The target is TsaE, a tRNA threonylcarbamoyladenosine biosynthesis protein from Planctomycetaceae.

Target sequence: MLEKQLNTFLANELETLKAGRFLGMSCQEPLIVLLSGQLGAGKTTLTRGIVEGLGGVIDDVSSPTFTLIHEYQARLSVYHLDTYRLKTSAEFFELGVDELLESEAVVLIEWPELVSEYLPADRLEIEIFHQPENTRELTAQATGPTACRVLEKWRELLRDP

Starting minibinder: MKLTARQIDRRGTRIAIRTYRRYRKEIRRIVGEDNEELLEAVLKATFKAIKAAVKEALEEERQ

Computed backbone of the complex, before any changes:
């Protein structure tokens, strides 16, 4: 519990991107990442950073709200899901996520609340909050061993001046 | 070949999702097509049960 949480302040969009880059650099094995936060909080910017940190090209990283799933090529494949428009958990089961879980990939899910109980337990849960003066607070919690290893590496990168 | 705890968890989740999809028409026929609240409850219960059973079976093979 004590070493399973991380909080950090993001002064601007560039810092959100940099935080994502450090997270991507911390990923050496498949990981489930849940991204919560209000519209415009920086979830997709963080995702761009993660793809960049994994060595991928960020030009096409965008929210998959209407297409539901985007795939980005990187050191580990990145599947970027947005479940905002799903009305039921049954619709989630129809997306073929079971097939994504067979792959050796980073699976990033925006708006995860409807579906979070139907995902593997070992994951990194991230929330980005709006704060005054167009700043952000980011909190993260690791819920299993793989996520804990990634969180520890990410914490080190964020703290190393 | 020895499965890790992560592999067991992911495989259990995958199988639980796949099993529900294989039987969803039967479940809907029993529940009623318009009873989304009951469908959601049945989905949650069956996912949990299947995942637990699969994980237990995989843990036994790991031994």
């Amino acid at each position: 519990m004590l070493e399973k949480q991380l909080n950090t302040f993001l002064a601007n969009e560039l810092e959100t991107l940099k935080a994502g880059r450090f997270l991507g650099m911390s990923c050496q094995e498949p990981l489930i990442v849940l991204l919560s936060g209000q519209l415009g909080a920086g979830k997709t910017t963080l995702t761009r950073g993660i793809v960049e940190g994994l060595g991928g090209v960020i030009d096409d990283v965008s929210s998959p709200t209407f297409t539901l799933i985007h795939e980005y090529q990187a050191r580990l494949s990145v599947y970027h899901l947005d479940t905002y428009r799903l009305k039921t958990s049954a619709e989630f089961f129809e997306l073929g996520v079971d097939e994504l879980l067979e792959s050796e990939a980073v699976v990033l899910i925006e708006w995860p609340e409807l579906v979070s109980e139907y995902l593997p337990a070992d994951r990194l849960e991230i929330e980005i909050f709006h704060q005054p003066e167009n700043t952000r607070e980011l909190t993260a919690q690791a819920t299993g061993p793989t996520a804990c290893r990634v969180l520890e590496k990410w914490r080190e990168l964020l703290r190393d001046p | 070949m020895k499965l890790t705890a992560r592999q067991i968890d992911r495989r259990g989740t995958r199988i639980a999702i796949r099993t529900y999809r294989r039987y969803r028409k039967e479940i809907r026929r029993i529940v009623g097509e318009d009873n989304e609240e009951l469908l959601e409850a049945v989905l949650k219960a069956t996912f949990k049960a299947i995942k637990a059973a699969v994980k237990e079976a995989l843990e036994e093979e790991r031994q």

Every structure and outcome here is computed, not measured.

## Step 1

Introduce D9Y, R14Y and R24H, and what you get is a steep decline in predicted binding. In the starting binder, Asp9 hydrogen-bonds to the backbone of target Ala121, while Arg14 and Arg24 form salt bridges with target Glu102 and Glu94. The variant cannot be placed reliably, perhaps because those charge pairs are gone. The start remains our parent sequence, the design we build on.

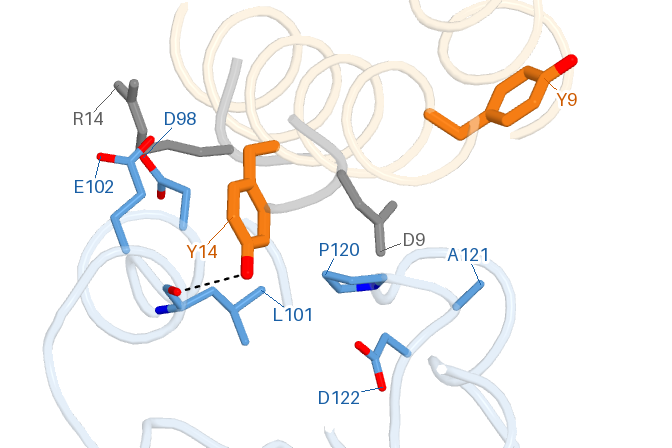
R14Y and D9Y near target Glu102 and Ala121, with old side chains gray, new ones orange and target residues blue. The close-ups each come from a single predicted structure, whose polar contacts are dashed; some don't hold up in repeat predictions, and the text doesn't count them.

## Step 2

The predicted outcome of E40K and F47L is a large loss of target engagement. On the binder's second helix, Glu40 hydrogen-bonds to target Ser89, and Phe47 rests against target Phe93 and Tyr118. With a charge reversed and a ring removed, no convincing complex emerges, and we keep neither replacement.

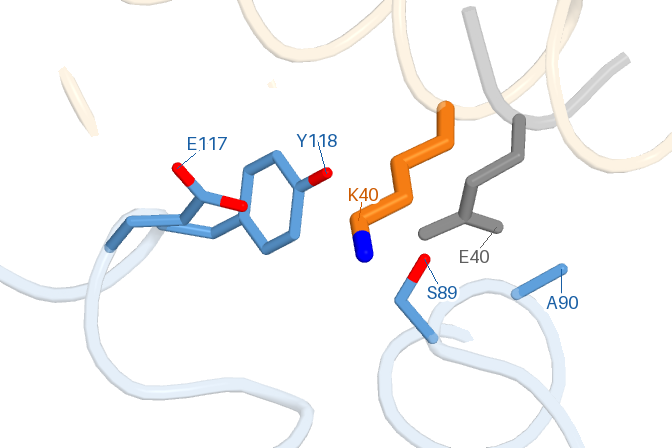
E40K beside target Ser89 and Ala90.

## Step 3

The E40D, L43Q, F47E variant is predicted to bind far less tightly than the parent sequence. Binder Leu43 and Phe47 both cover target Phe93 and Tyr118, and polar replacements probably suit those rings poorly. Shortening binder Glu40 may hurt too, but the variant's placement is uncertain.

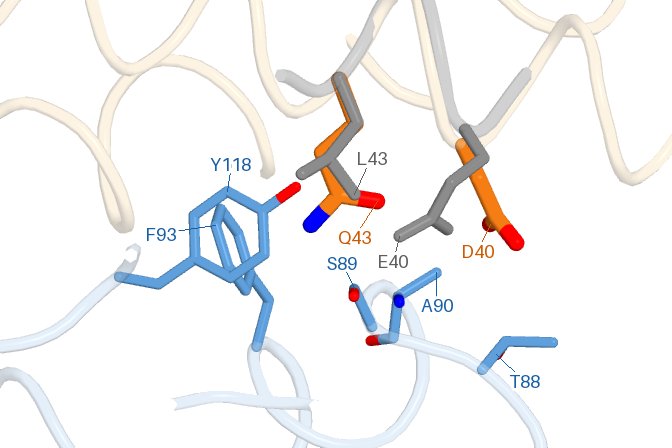
L43Q and E40D overlaid on the parent's pose, near target Ser89, Phe93 and Tyr118.

## Step 4

For the E40G, F47P, K51E variant, predicted affinity declines sharply. Binder Lys51 only grazes target Leu119 and Pro120, but the other replacements remove partners for target Ser89, Phe93 and Tyr118. Glycine and proline also tend to destabilize helices, which may help explain why no dependable pose appears.

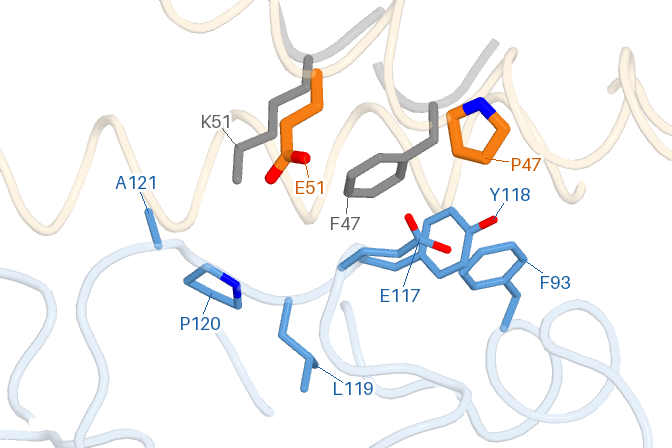
F47P and K51E near target Phe93, Tyr118 and Pro120.

## Step 5

When you put D9F and L43T into the binder, modelled affinity falls a long way. Phenylalanine cannot reproduce aspartate's hydrogen bond to target Ala121, and threonine offers target Phe93 less nonpolar surface than leucine. Either could matter, and we have no trustworthy structure to consult.

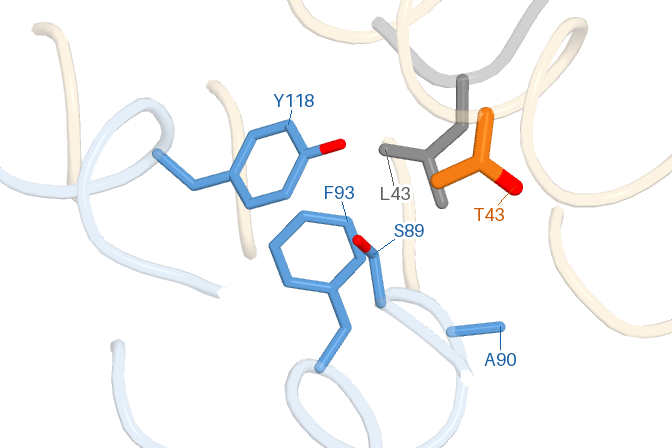
L43T beside target Ala90, Phe93 and Tyr118.

## Step 6

Introduce R21P, L43I and K44E, and you get much weaker predicted binding. Binder Arg21's salt bridge to target Asp98 disappears, as does Arg18's, and the proline only brushes target Phe93. Binder Ile43 retains most of leucine's contacts, but Glu44 puts a negative charge beside target Glu117, formerly lysine's partner. Poorer charge matching and a disturbed helix are both plausible causes.

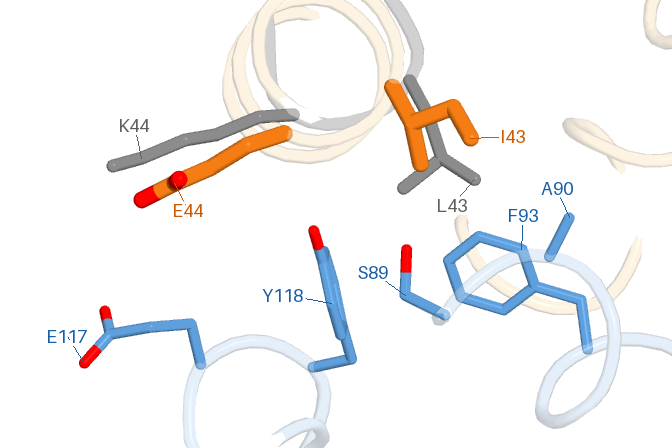
L43I and K44E near target Phe93, Glu117 and Tyr118.

## Step 7

The computed outcome of R6K and D9S is a large loss of engagement. In the parent sequence, Arg6 touches target Thr146, and Asp9 meets target Pro120 and Ala121. Serine may be too short to keep aspartate's hydrogen bond, though the variant's position is too uncertain to tell.

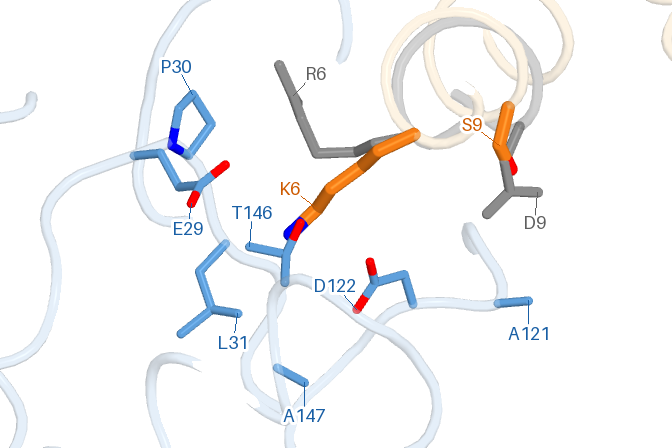
R6K and D9S overlaid on the parent's pose, near target Pro30, Ala121 and Thr146.

## Step 8

The Y20F, E36L variant is expected to bind far less tightly than the parent sequence, still our starting design. Binder Tyr20 leans on target Phe93 and loses only a hydroxyl, while binder Glu36 hardly reaches target Thr88. These contacts do not explain why the variant finds no reliable fit.

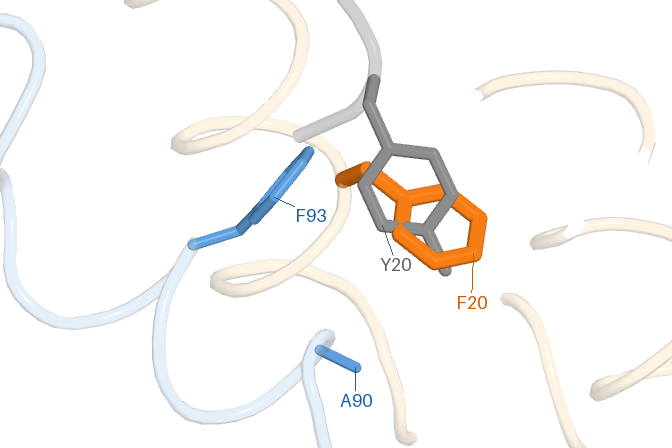
Y20F overlaid on the parent's pose, beside target Ala90 and Phe93.

## Step 9

For the R10W, L43M variant, predicted affinity improves. Binder Arg10 touches target Pro120 and hydrogen-bonds to the backbone of Leu101. Tryptophan trades that bond for broad contact with target Pro30, Leu31, Ile32, Leu101 and Pro120, a nonpolar patch that plausibly suits its large ring. Binder Met43 keeps target Ser89, Ala90 and Phe93 but leaves Tyr118. We cannot divide the credit, and both replacements enter the parent sequence.

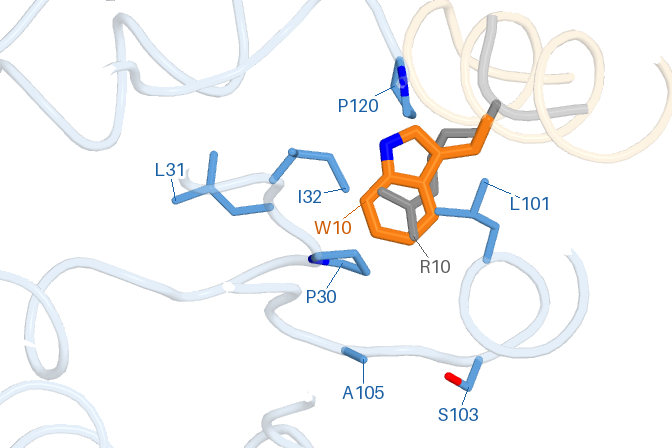
R10W among target Pro30, Leu31, Ile32, Leu101 and Pro120.

## Step 10

When you put R21K into the binder, predicted affinity roughly holds. Like arginine, lysine lies against target Phe93 and pairs with Asp98, suggesting that either long, positive side chain serves here. The parent sequence keeps Arg21.

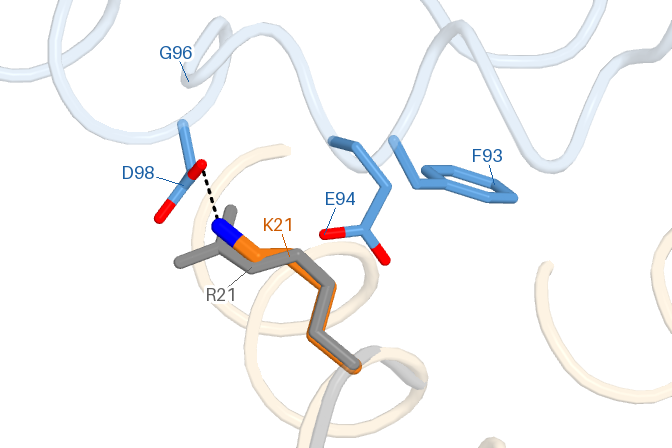
R21K beside target Phe93 and Asp98.

## Step 11

Introduce Y20M, and what you get is an improvement in predicted binding. Both side chains touch target Phe93. Elsewhere, binder Ile17 gains contact with target Phe92, while binder Met43 and Lys44 lose contact with target Ser89 and Tyr118, respectively. Flexible methionine may let the first helix settle better. This replacement stands alone, so it earns the credit, and we carry it forward.

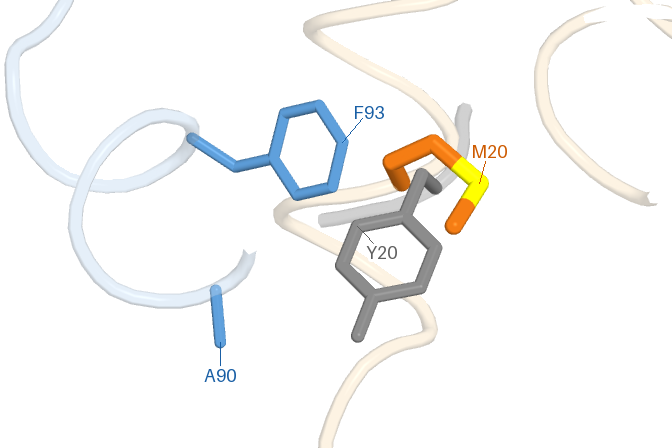
Y20M beside target Ala90 and Phe93.

## Step 12

The predicted outcome of W10R, M20Y and F47Q is a large loss of engagement, with no credible pose. We give up tryptophan's patch around target Ile32, undo the favorable methionine, and remove a ring from beside target Phe93 and Tyr118. All three may contribute, and the parent sequence stands.

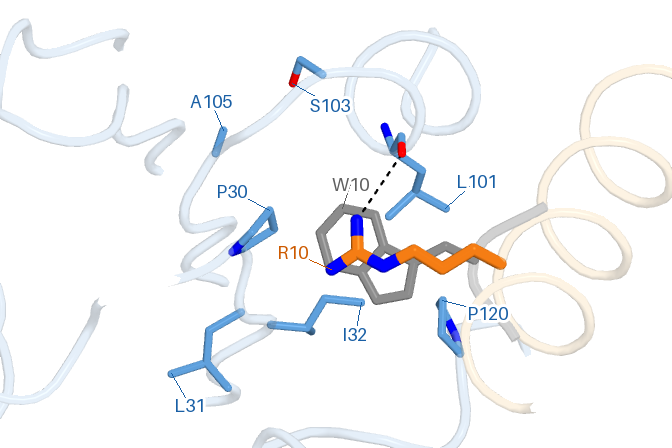
W10R near target Pro30, Ile32 and Leu101.

## Step 13

The I17L, R24Y, R62Q variant is predicted to bind more tightly than the parent sequence. Binder Leu17 meets the same target residues as isoleucine: Phe92, Phe93, Val97 and Asp98. Binder Tyr24 exchanges a salt bridge with target Glu94 for a hydrogen bond and adds contact with target Ala90 and Phe93. Binder position 62 has no lasting contact either way.

Meanwhile, binder Arg21 gains a salt bridge to target Glu99, although hydrogen bonds to the backbone of target Phe93 and Leu119 are lost. Tyrosine's wider coverage may help, but no replacement is isolated. All three go forward.

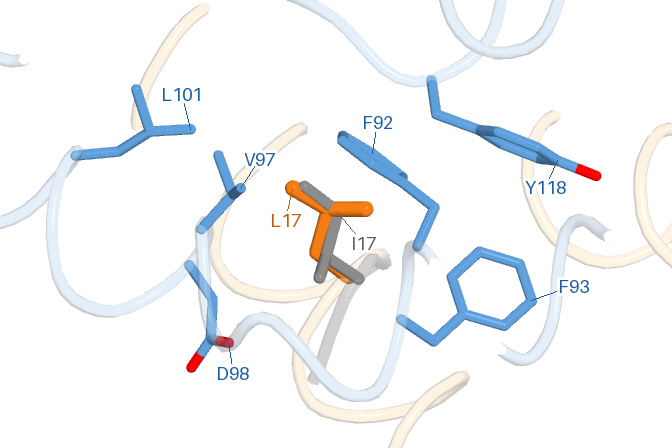
I17L among target Phe92, Phe93, Val97 and Asp98.

## Step 14

For the R6A, R18F, R21Y variant, predicted affinity declines. Binder position 6 shifts from target Pro30 to Pro145. The new rings still touch the target, but the arginines' salt bridges to its Asp98, Glu99 and Glu102 vanish. That acidic stretch probably prefers positive partners, and we keep the parent sequence.

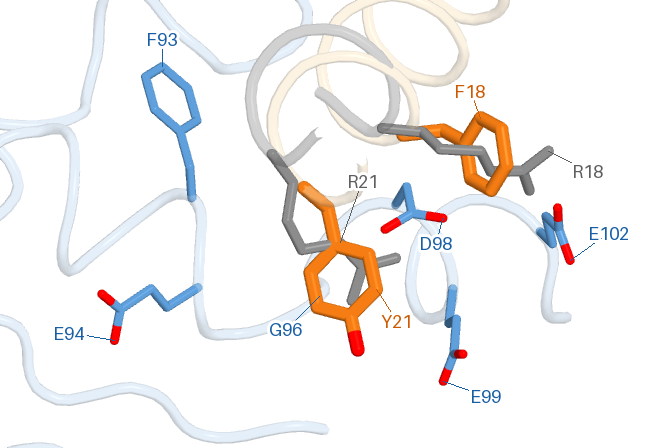
R21Y and R18F near target Glu94, Asp98, Glu99 and Glu102.

## Step 15

When you put T13Y and R21Y into the binder, computed affinity falls steeply. Binder Thr13 nestles among target Leu101, Leu119 and Pro120. Tyrosine there leaves Leu101, reaches target Tyr118 and hydrogen-bonds to the backbone of Leu119. Binder Asp9 loses its hold on target Pro120 and Ala121, suggesting crowding, and binder position 21 again loses its salt bridges.

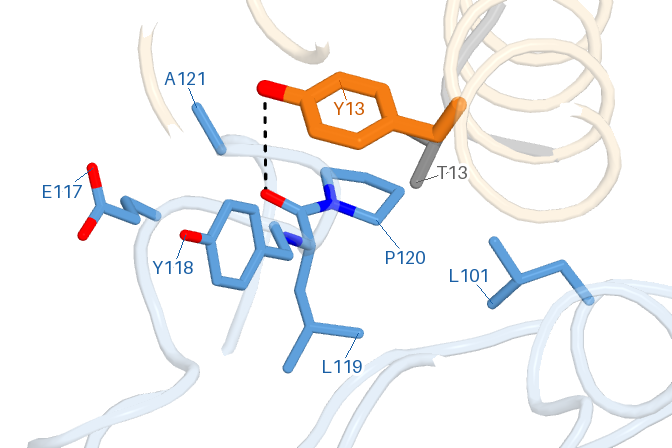
T13Y near target Leu101, Tyr118, Leu119 and Pro120.

## Step 16

Introduce T13I and R21Y, and you get a large decline in predicted binding. Binder Ile13 also trades target Leu101 for Tyr118, and binder Asp9 again loses contacts. Position 13 may need a small side chain, but both of its variants carry R21Y, so that remains an inference. Neither is kept.

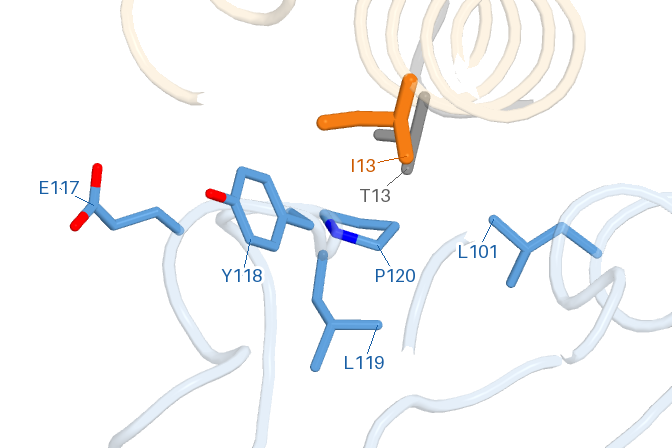
T13I near target Leu101, Tyr118 and Pro120.

## Step 17

The modelled outcome of R28W, E36N and F47N is a loss of engagement. Binder positions 28 and 36 make little contact before or after. Binder Asn47 stays against target Tyr118 and hydrogen-bonds to the backbone of Glu117, but binder Lys44 loses its salt bridge to that glutamate. New hydrogen bonding apparently fails to repay the lost ring and charge pair.

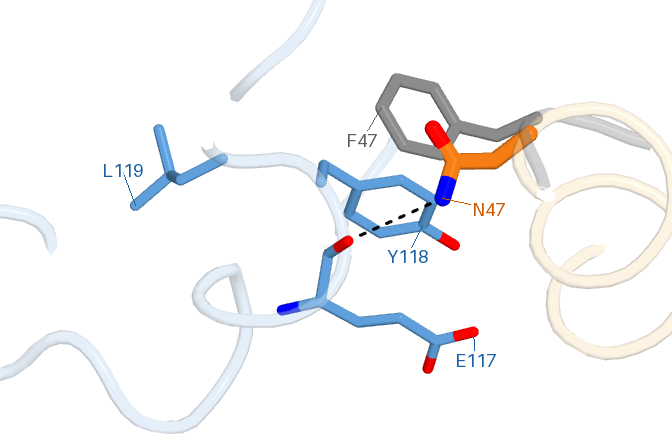
F47N beside target Glu117, Tyr118 and Leu119.

## What the target wants

The best design comes from step 13. It carries R10W, I17L, Y20M, R24Y, L43M and R62Q, and is predicted to bind far better than the start, with a confidently modelled interface.

Final sequence: MKLTARQIDWRGTRIALRTMRRYYKEIRRIVGEDNEELLEAVMKATFKAIKAAVKEALEEEQQ

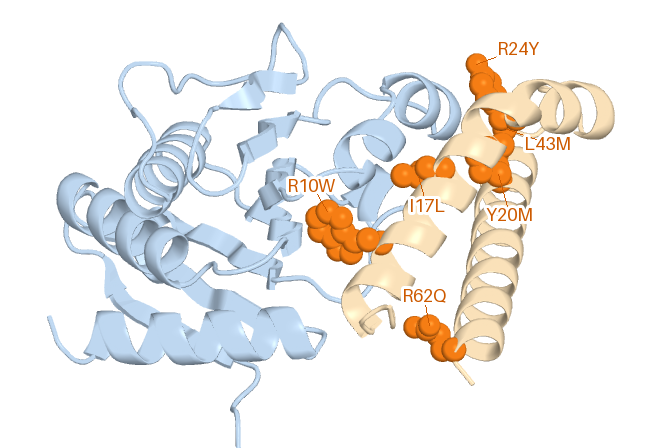
The final complex, with the target pale blue, the binder pale orange and side chains that differ from the start as orange spheres.

The predictions favor a first helix that covers the target's nonpolar patches: binder Trp10 near target Ile32 and Leu101, and binder Leu17, Met20 and Tyr24 around target Phe93. Only methionine's benefit is shown on its own. They also favor positive side chains at binder positions 14, 18 and 21, facing target Asp98, Glu99 and Glu102, along with binder Asp9 and a compact Thr13 beside target Pro120.

On the second helix, they favor keeping Glu40, Lys44 and Phe47 against target Ser89, Glu117 and Tyr118, respectively. Judging from combined replacements, they disfavor prolines within the helices, added bulk at binder positions 9 and 13, losing the ring at 47, and stripping positive charge from 14, 18, 21 or 44.